The target was an AMMECR1 domain-containing protein from the bacterial candidate phyla. Its binding site spanned several beta strands and their neighboring helices and loops, mixing hydrophobic side chains with charged ones.

Target sequence: MLVIDRIKSEVSQYVALQSKTGVFLSAFGKDGKLLLSHGVVRTNRTLEMILQSFYTAFLQKIEAQVATVILDIVQDVRLQNDPNVLVKLPLDQYGLFLVQDEGLKSGVLLPNTKGIDSPQQAFSAIKQKYNLGSQVSVYIFTTKKVEISF

The starting design was a 90-residue minibinder: SLLLKIAEEILDELIKKYGAELVEAKPVKNGKSVYRIKSKGITREQLAKVIRDHMGFNPNIQAEIEMDKDIITITFTDLNRNSVKHEFIN

Backbone model:
């Protein structure tokens, strides 16, 4: 069974493949190292189209090396601009999605990301990783994680 | 590549819906693709919406729009090409 077929089968247990649901895919090798991370918070494309695109563009050529895939199926996404809420945001439960330039630029931190210990560190890390300027719209979100072993 | 597939979808809509003409498509270089199109009457806001509708809110892809009269330059950047993505994912 191809990695993409297994992914679609597992994801369909939680959300319809025809839905326009955001998803992030992280693929890990047998040594536990991250091979691939890609995703979209919101989209006008179906989940099936997104997953197939990730497979064709990235996973197919490393398929033999993949030991684990973790999918973050995006759930509640909402605007959160209150600095008093953001400074205390529990990053084990919430991801951050920073948006700039009418959505043409953005950056993300998934819930429960290792190596990020505070919201202040998170904002700096996201802006640096995704080359964002200082003025951003801030969204918080939750995910349903699906882990698939091969 | 996912960047090329997204760019093709955007260009197709611009051609069909806004009568755009592709003037130049530069080869992908260093994770960037540059497209120049000729179109009259499309606003920056309309163009940004078309781009967002196809990119989604995908943080690994960025777009920049430059409009000079009826020549529009769209630059797509794929951030997945650098190792920084490994620092805080999981």
């Amino acid at each position: 069974m191809l990695v993409i077929d297994r992914i679609k089968s597992e994801v369909s247990q939680y959300v319809a493949l025809q839905s326009k649901t955001g998803v992030f895919l992280s693929a890990f090798g047998k040594d536990g190292k991250l091979l691939l991370s890609h995703g979209v918070v919101r989209t006008n494309r179906t989940l099936e189209m997104i997953l197939q695109s990730f497979y064709t563009a990235f996973l197919q050529k490393i398929e033999a090396q993949v030991a684990t895939v973790i999918l973050d199926i995006v759930q509640d996404v909402r605007l959160q601009n209150d600095p008093n809420v953001l400074v205390k945001l529990p990053l084990d439960q919430y991801g951050l999605f920073l948006v700039q330039d009418e959505g043409l630029k953005s950056g993300v931190l998934l819930p429960n990301t290792k190596g990020i210990d505070s919201p202040q560190q998170a904002f700096s890390a996201i802006k640096q990783k995704y080359n964002l300027g200082s003025q951003v719209s801030v969204y918080i979100f939750t995910t349903k994680k699906v882990e698939i072993s091969f | 590549s996912l960047l090329l597939k997204i760019a093709e979808e955007i260009l197709d809509e611009l051609i069909k819906k806004y009568g755009a003409e592709l003037v130049e498509a530069k080869p992908v270089k260093n994770g960037k693709s540059v497209y120049r199109i000729k179109s009259k009457g499309i606003t920056r806001e309309q163009l940004a919406k078309v781009i967002r509708d196809h990119m989604g809110f995908n943080p690994n892809i960025q777009a920049e729009i430059e409009m000079d009269k009826d020549i529009i330059t769209i630059t797509f950047t794929d951030l997945n090409r650098n190792s920084v993505k490994h620092e805080f994912i999981n």

All structures and effects here came from computational prediction, and real binding may differ. Each mutant made one replacement in the best design so far, the current lead.

Replacing binder Asn60 with Ile gave predicted binding equivalent to the starting design's. This loop residue lost its hydrogen bond to target His38 but still rested against it, suggesting that the bond was dispensable. The replacement was not kept.

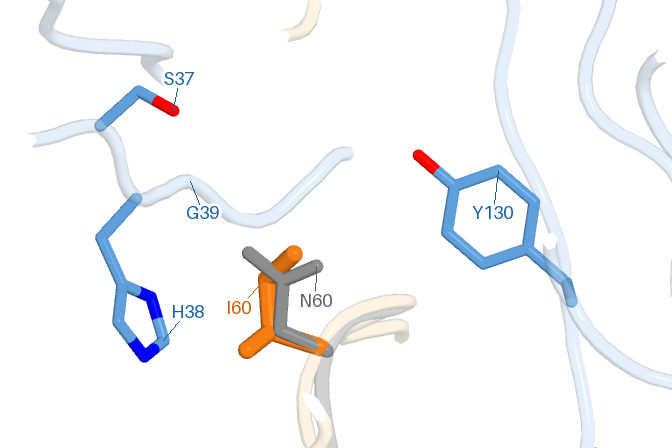
Asn60 to Ile near target His38, with the old side chain gray, the new one orange and target residues blue. Each close-up shows one of several predicted models, with close polar atoms joined by dashes; some don't hold up in repeat predictions, and the text doesn't count them.

Computed affinity after Phe88 to Tyr turned out unchanged, and Phe stayed. In its binder loop, Phe had nestled among target Leu109, Thr113, Ile116, Ala125 and Lys129, whereas the more polar Tyr only grazed Thr113 and Lys114. The contacts did not explain why that loss was tolerated.

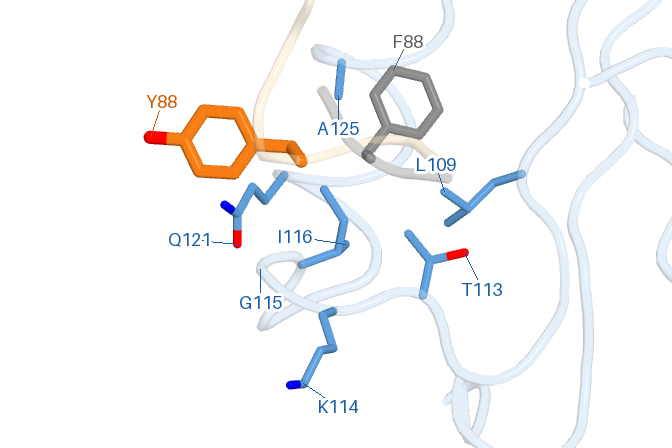
Phe88 to Tyr, with target Leu109, Thr113, Lys114 and Ile116.

With Ile89 to Phe in place, the modelled binder appeared to match the current lead. Ile had brushed target Thr113, and Phe instead skimmed Ser37, Val108 and Tyr130. Neither seemed to anchor this loop, and Ile remained.

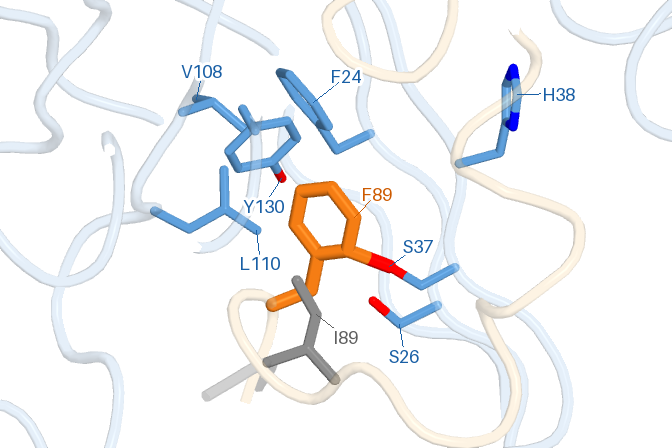
Ile89 to Phe, with target Ser37, Val108 and Tyr130.

In silico, Arg52 to Tyr raised affinity for the target. From the binder's second helix, Arg had hydrogen-bonded to the backbone of target Glu102 and leaned on Gly103. Tyr lay against target Arg42, Thr43 and Asn44 instead, bonding to the Thr43 backbone. A broad ring with a polar tip probably suited that stretch, even though binder Ala48 and Met55 lost their packing against target Leu104. This mutant became the current lead.

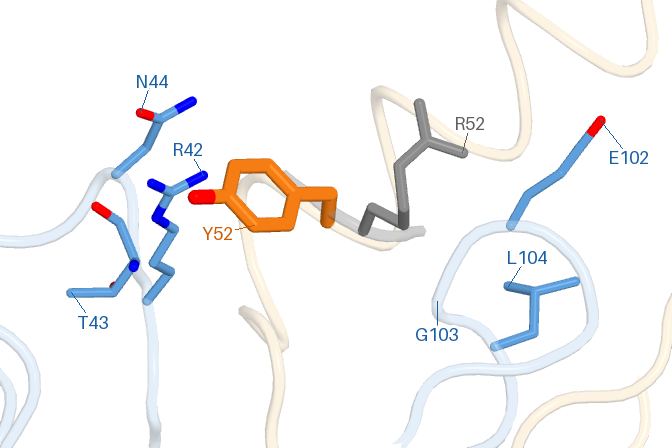
Arg52 to Tyr, with target Arg42, Thr43, Asn44 and Glu102.

The Asn58 to Asp mutant was predicted to engage the target far less strongly than the current lead, and was dropped. Like Asn, Asp hydrogen-bonded to target His38 and touched Val40, although binder Asn90 lost a bond to target Thr113. With the local contacts preserved, the penalty may have come from partly burying a negative charge on this loop.

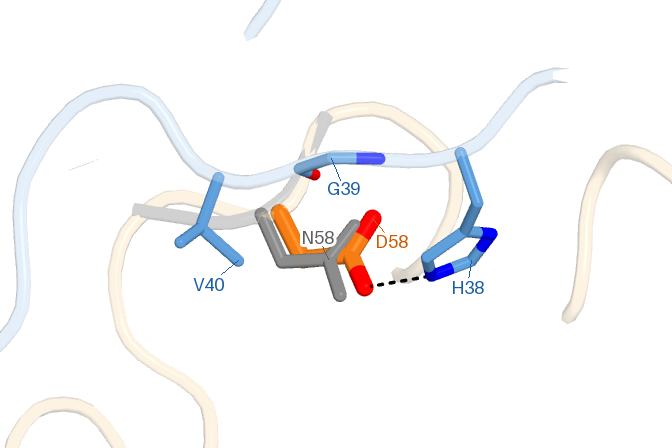
Asn58 to Asp, with target His38, Gly39 and Val40.

Set against the current lead, Pro59 to Tyr came out far worse in the predictions. This loop proline had fitted against target Phe24, Gly107, Val108 and Tyr130. Tyr reached further, to target Phe97 and the Val41 backbone, but binder Tyr52 lost its hold on target Thr43. The larger, more flexible residue may have unsettled the surrounding fit, and Pro stayed.

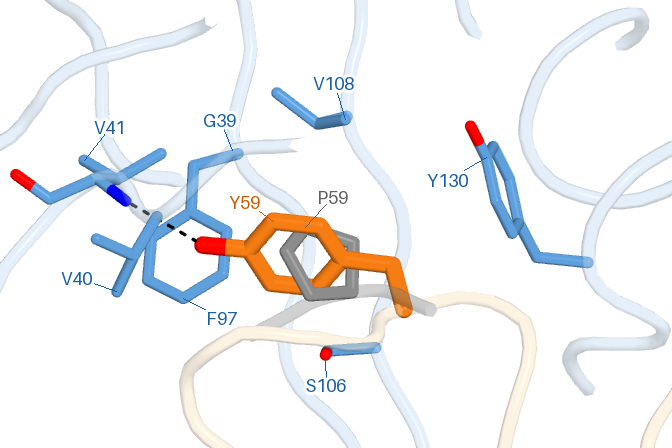
Pro59 to Tyr, with target Val41, Phe97, Val108 and Tyr130.

Predicted affinity following Asn58 to Met was about the same, so Asn was retained. Met kept the contact with target Val40 and gave up the hydrogen bond to His38, while binder Ile61 settled against that histidine. Tolerance of a neutral, hydrophobic residue supported the idea that Asp had suffered for its charge.

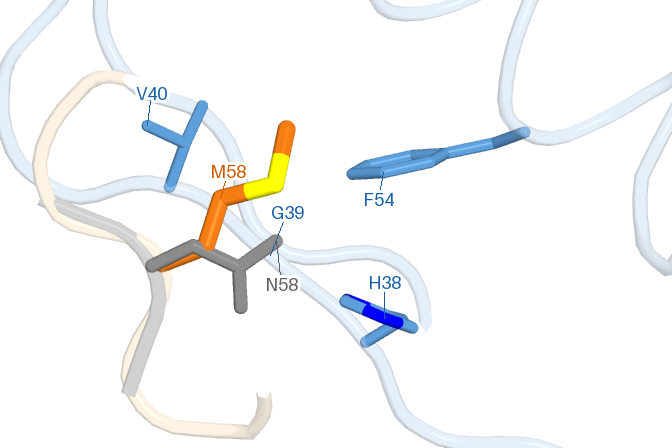
Asn58 to Met, with target His38, Val40 and Phe54.

With His86 to Asn in place, the binder was predicted to outbind the current lead. His had made only glancing contact with target Leu34, while Asn lay against Lys129. Along the same loop, binder Glu87 gained contact with target Gln128, and binder Phe88 with target Ile126. The smaller side chain perhaps let the binder's tail settle along this target helix. The replacement was carried forward.

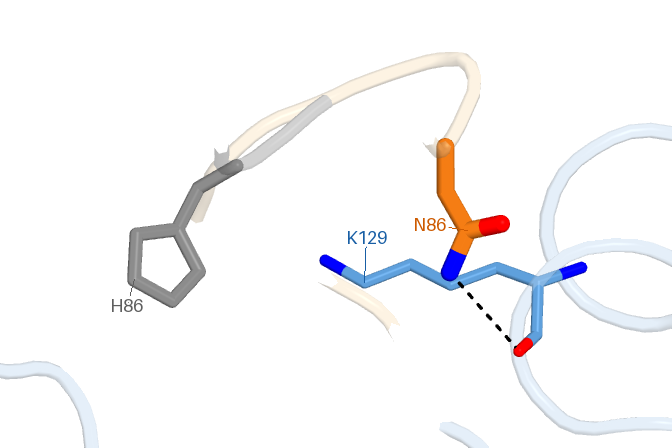
His86 to Asn near target Lys129, with the old binder laid onto the new pose.

In silico, reverting Tyr52 to Arg lowered affinity sharply. Arg returned to target Glu102 and Gly103, abandoning Arg42, Thr43 and Asn44. A salt bridge gained between binder Arg44 and target Asp101 did not make up the difference. Tyr, now favored in two backgrounds, stayed.

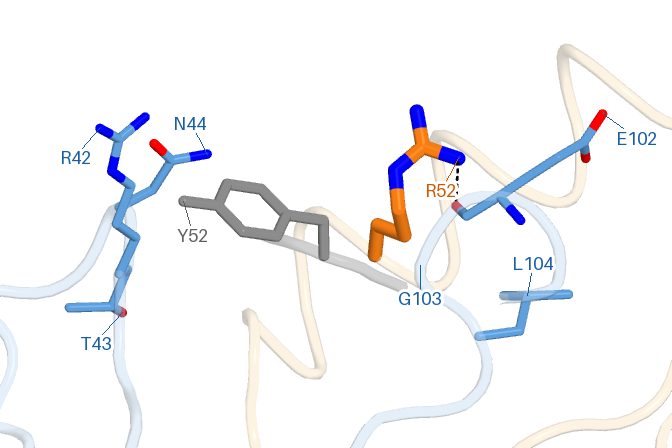
Tyr52 to Arg, with target Thr43, Asn44, Glu102 and Gly103.

The Ala48 to Val mutant engaged the target more strongly in the model, and became the current lead. Ala, on the second helix, had scarcely reached target Glu102. Val packed against it, and binder Arg44 gained a salt bridge to the same glutamate. The added bulk plausibly filled a gap and steadied that charge pair.

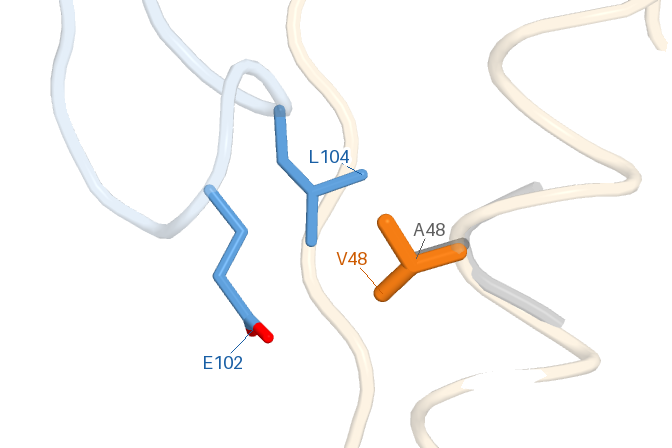
Ala48 to Val, with target Glu102 and Leu104.

For Pro59 to Leu, predicted binding was far worse than the current lead's, and Pro was kept. Leu still touched target Phe24, Gly107 and Val108 but lost Tyr130, and binder Phe57 lost its backbone hydrogen bond to target Val41. Hydrophobicity alone apparently could not substitute for proline's compact, backbone-constraining ring.

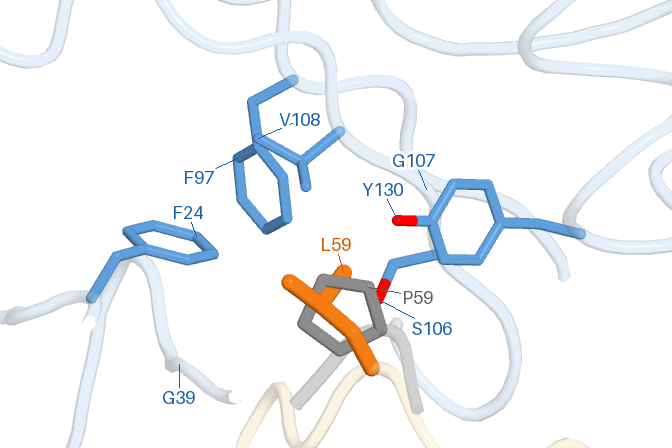
Pro59 to Leu, with target Phe24, Gly107, Val108 and Tyr130.

Computed affinity after Leu2 to Asp turned out lower. From the binder's first helix, Leu had contacted target His38, Phe54, Ala57 and Phe58, while Asp reached only Ala57 and Phe58. A short, charged side chain was probably a poor partner for this largely hydrophobic patch, and Leu remained.

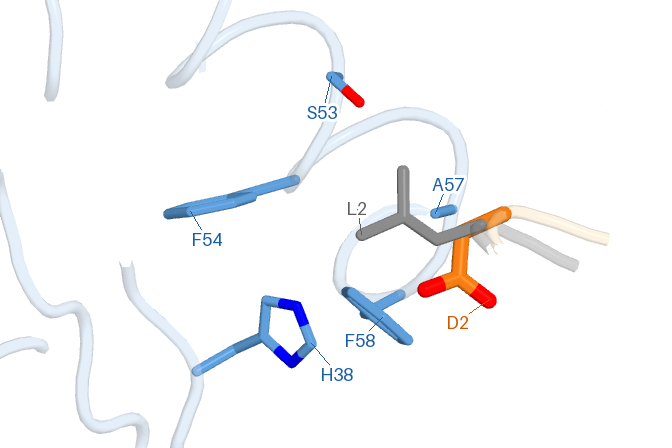
Leu2 to Asp, with target His38, Phe54, Ala57 and Phe58.

With Ala63 to Lys in place, the modelled binder underperformed the current lead and was discarded. This strand position kept both its backbone hydrogen bond and its packing with target Leu104. That leucine, however, lost contact with binder Ile51 and met binder Val48 instead. The long, charged Lys may have disturbed this hydrophobic cluster.

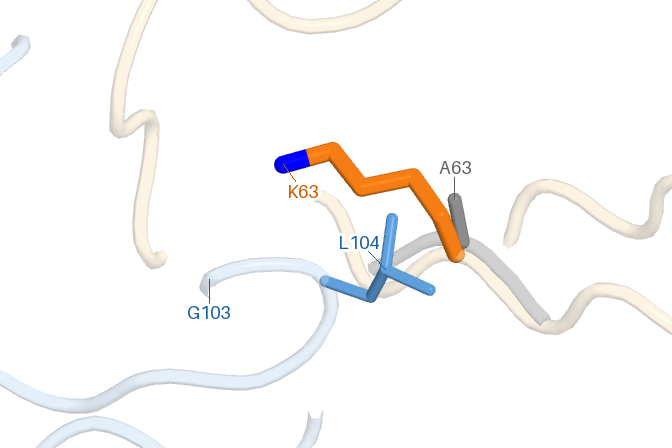
Ala63 to Lys, with target Gly103 and Leu104.

In silico, Glu64 to Asp left affinity essentially unaltered and was not adopted. Both acids formed a salt bridge from the binder's strand to target Lys105, although Asp lost the accompanying packing and sat near the like charge of target Asp101. Keeping the charge pair seemed to matter more than length.

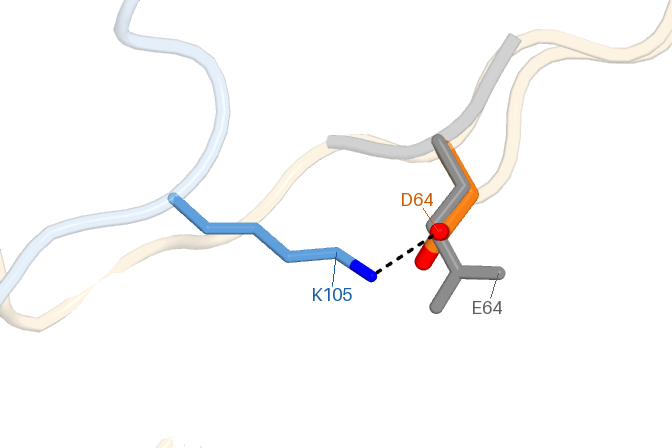
Glu64 to Asp, with target Lys105.

The Pro59 to Glu mutant was predicted to engage the target less strongly than the current lead, and was set aside. Glu formed hydrogen bonds to target Tyr130 and the Gly39 backbone but no longer rested on Gly107, and binder Asn80 lost its bond to target His38. As with Tyr and Leu, losing proline's rigid shape was a likely cost, perhaps softened here by the new bonds.

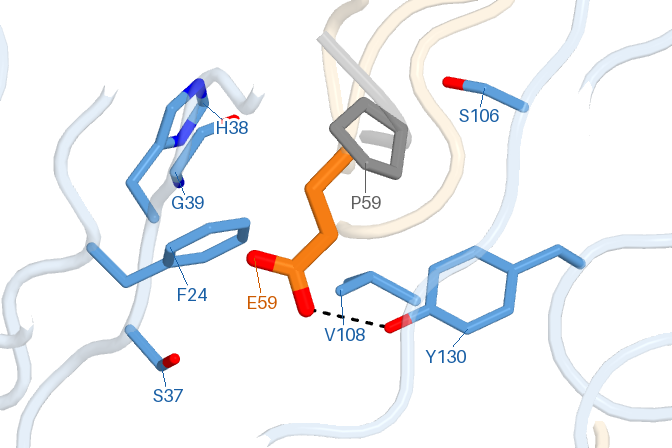
Pro59 to Glu, with target Phe24, Gly39, Val108 and Tyr130.

Compared with the current lead, Met55 to Arg came out about equal in the predictions. Met, on the second helix, had only brushed target Val40, Gly103 and Leu104. Arg hydrogen-bonded to the backbones of the latter two and packed against Leu104. The cost of pulling a charge from water may have cancelled those gains, and Met stayed.

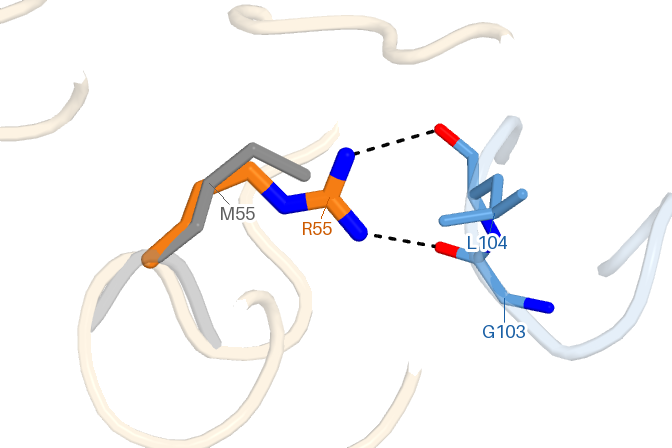
Met55 to Arg, with target Gly103 and Leu104.

Computed affinity following Arg44 to Asp was far lower, and the replacement was rejected. Arg had formed a salt bridge from the binder's second helix to target Glu102. The mutant could not be placed reliably on the target, so its contacts were unknown, but repulsion from target Asp101 and Glu102 was a plausible cause.

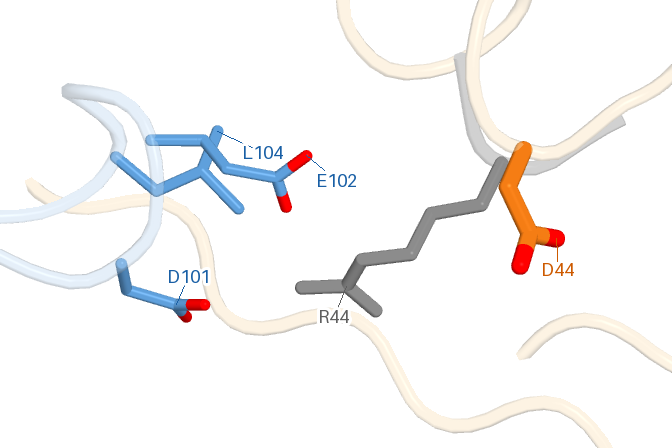
Arg44 to Asp near target Asp101 and Glu102, with the mutant laid onto the earlier design's pose.

The best design overall combined Arg52 to Tyr, His86 to Asn and Ala48 to Val. It was predicted to bind far better than the starting design, with a confidently modelled interface.

Final sequence: SLLLKIAEEILDELIKKYGAELVEAKPVKNGKSVYRIKSKGITREQLVKVIYDHMGFNPNIQAEIEMDKDIITITFTDLNRNSVKNEFIN

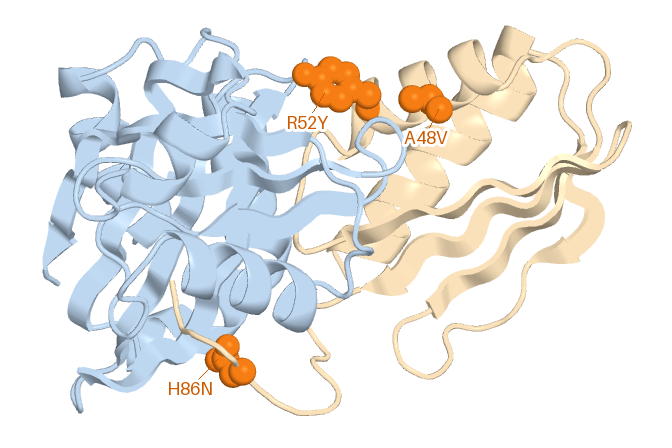
The final complex, with the target pale blue, the binder pale orange and the side chains that differ from the start as orange spheres.

On the binder's second helix, the predictions favored an aromatic Tyr52 against target Arg42, Thr43 and Asn44, with a small, branched Val48 and a positive Arg44 beside target Glu102. In the following loop, they favored a compact Pro59 against target Phe24, Val108 and Tyr130, and an uncharged residue at binder position 58. Binder Phe57 paired its backbone with target Val41 and Arg42, though it was never varied.

Elsewhere on the binder, the models preferred a hydrophobic Leu2 against target Phe54 and Phe58, a small Ala63 beside target Leu104, and Asn over His at position 86, which seemed to help seat the tail. Either acid served at position 64, and positions 55, 60, 88 and 89 each tolerated the one replacement tried. The choices to avoid, by these predictions, were Asp at binder positions 2, 44 and 58, Arg at 52, Lys at 63, and Tyr, Leu or Glu in place of Pro59.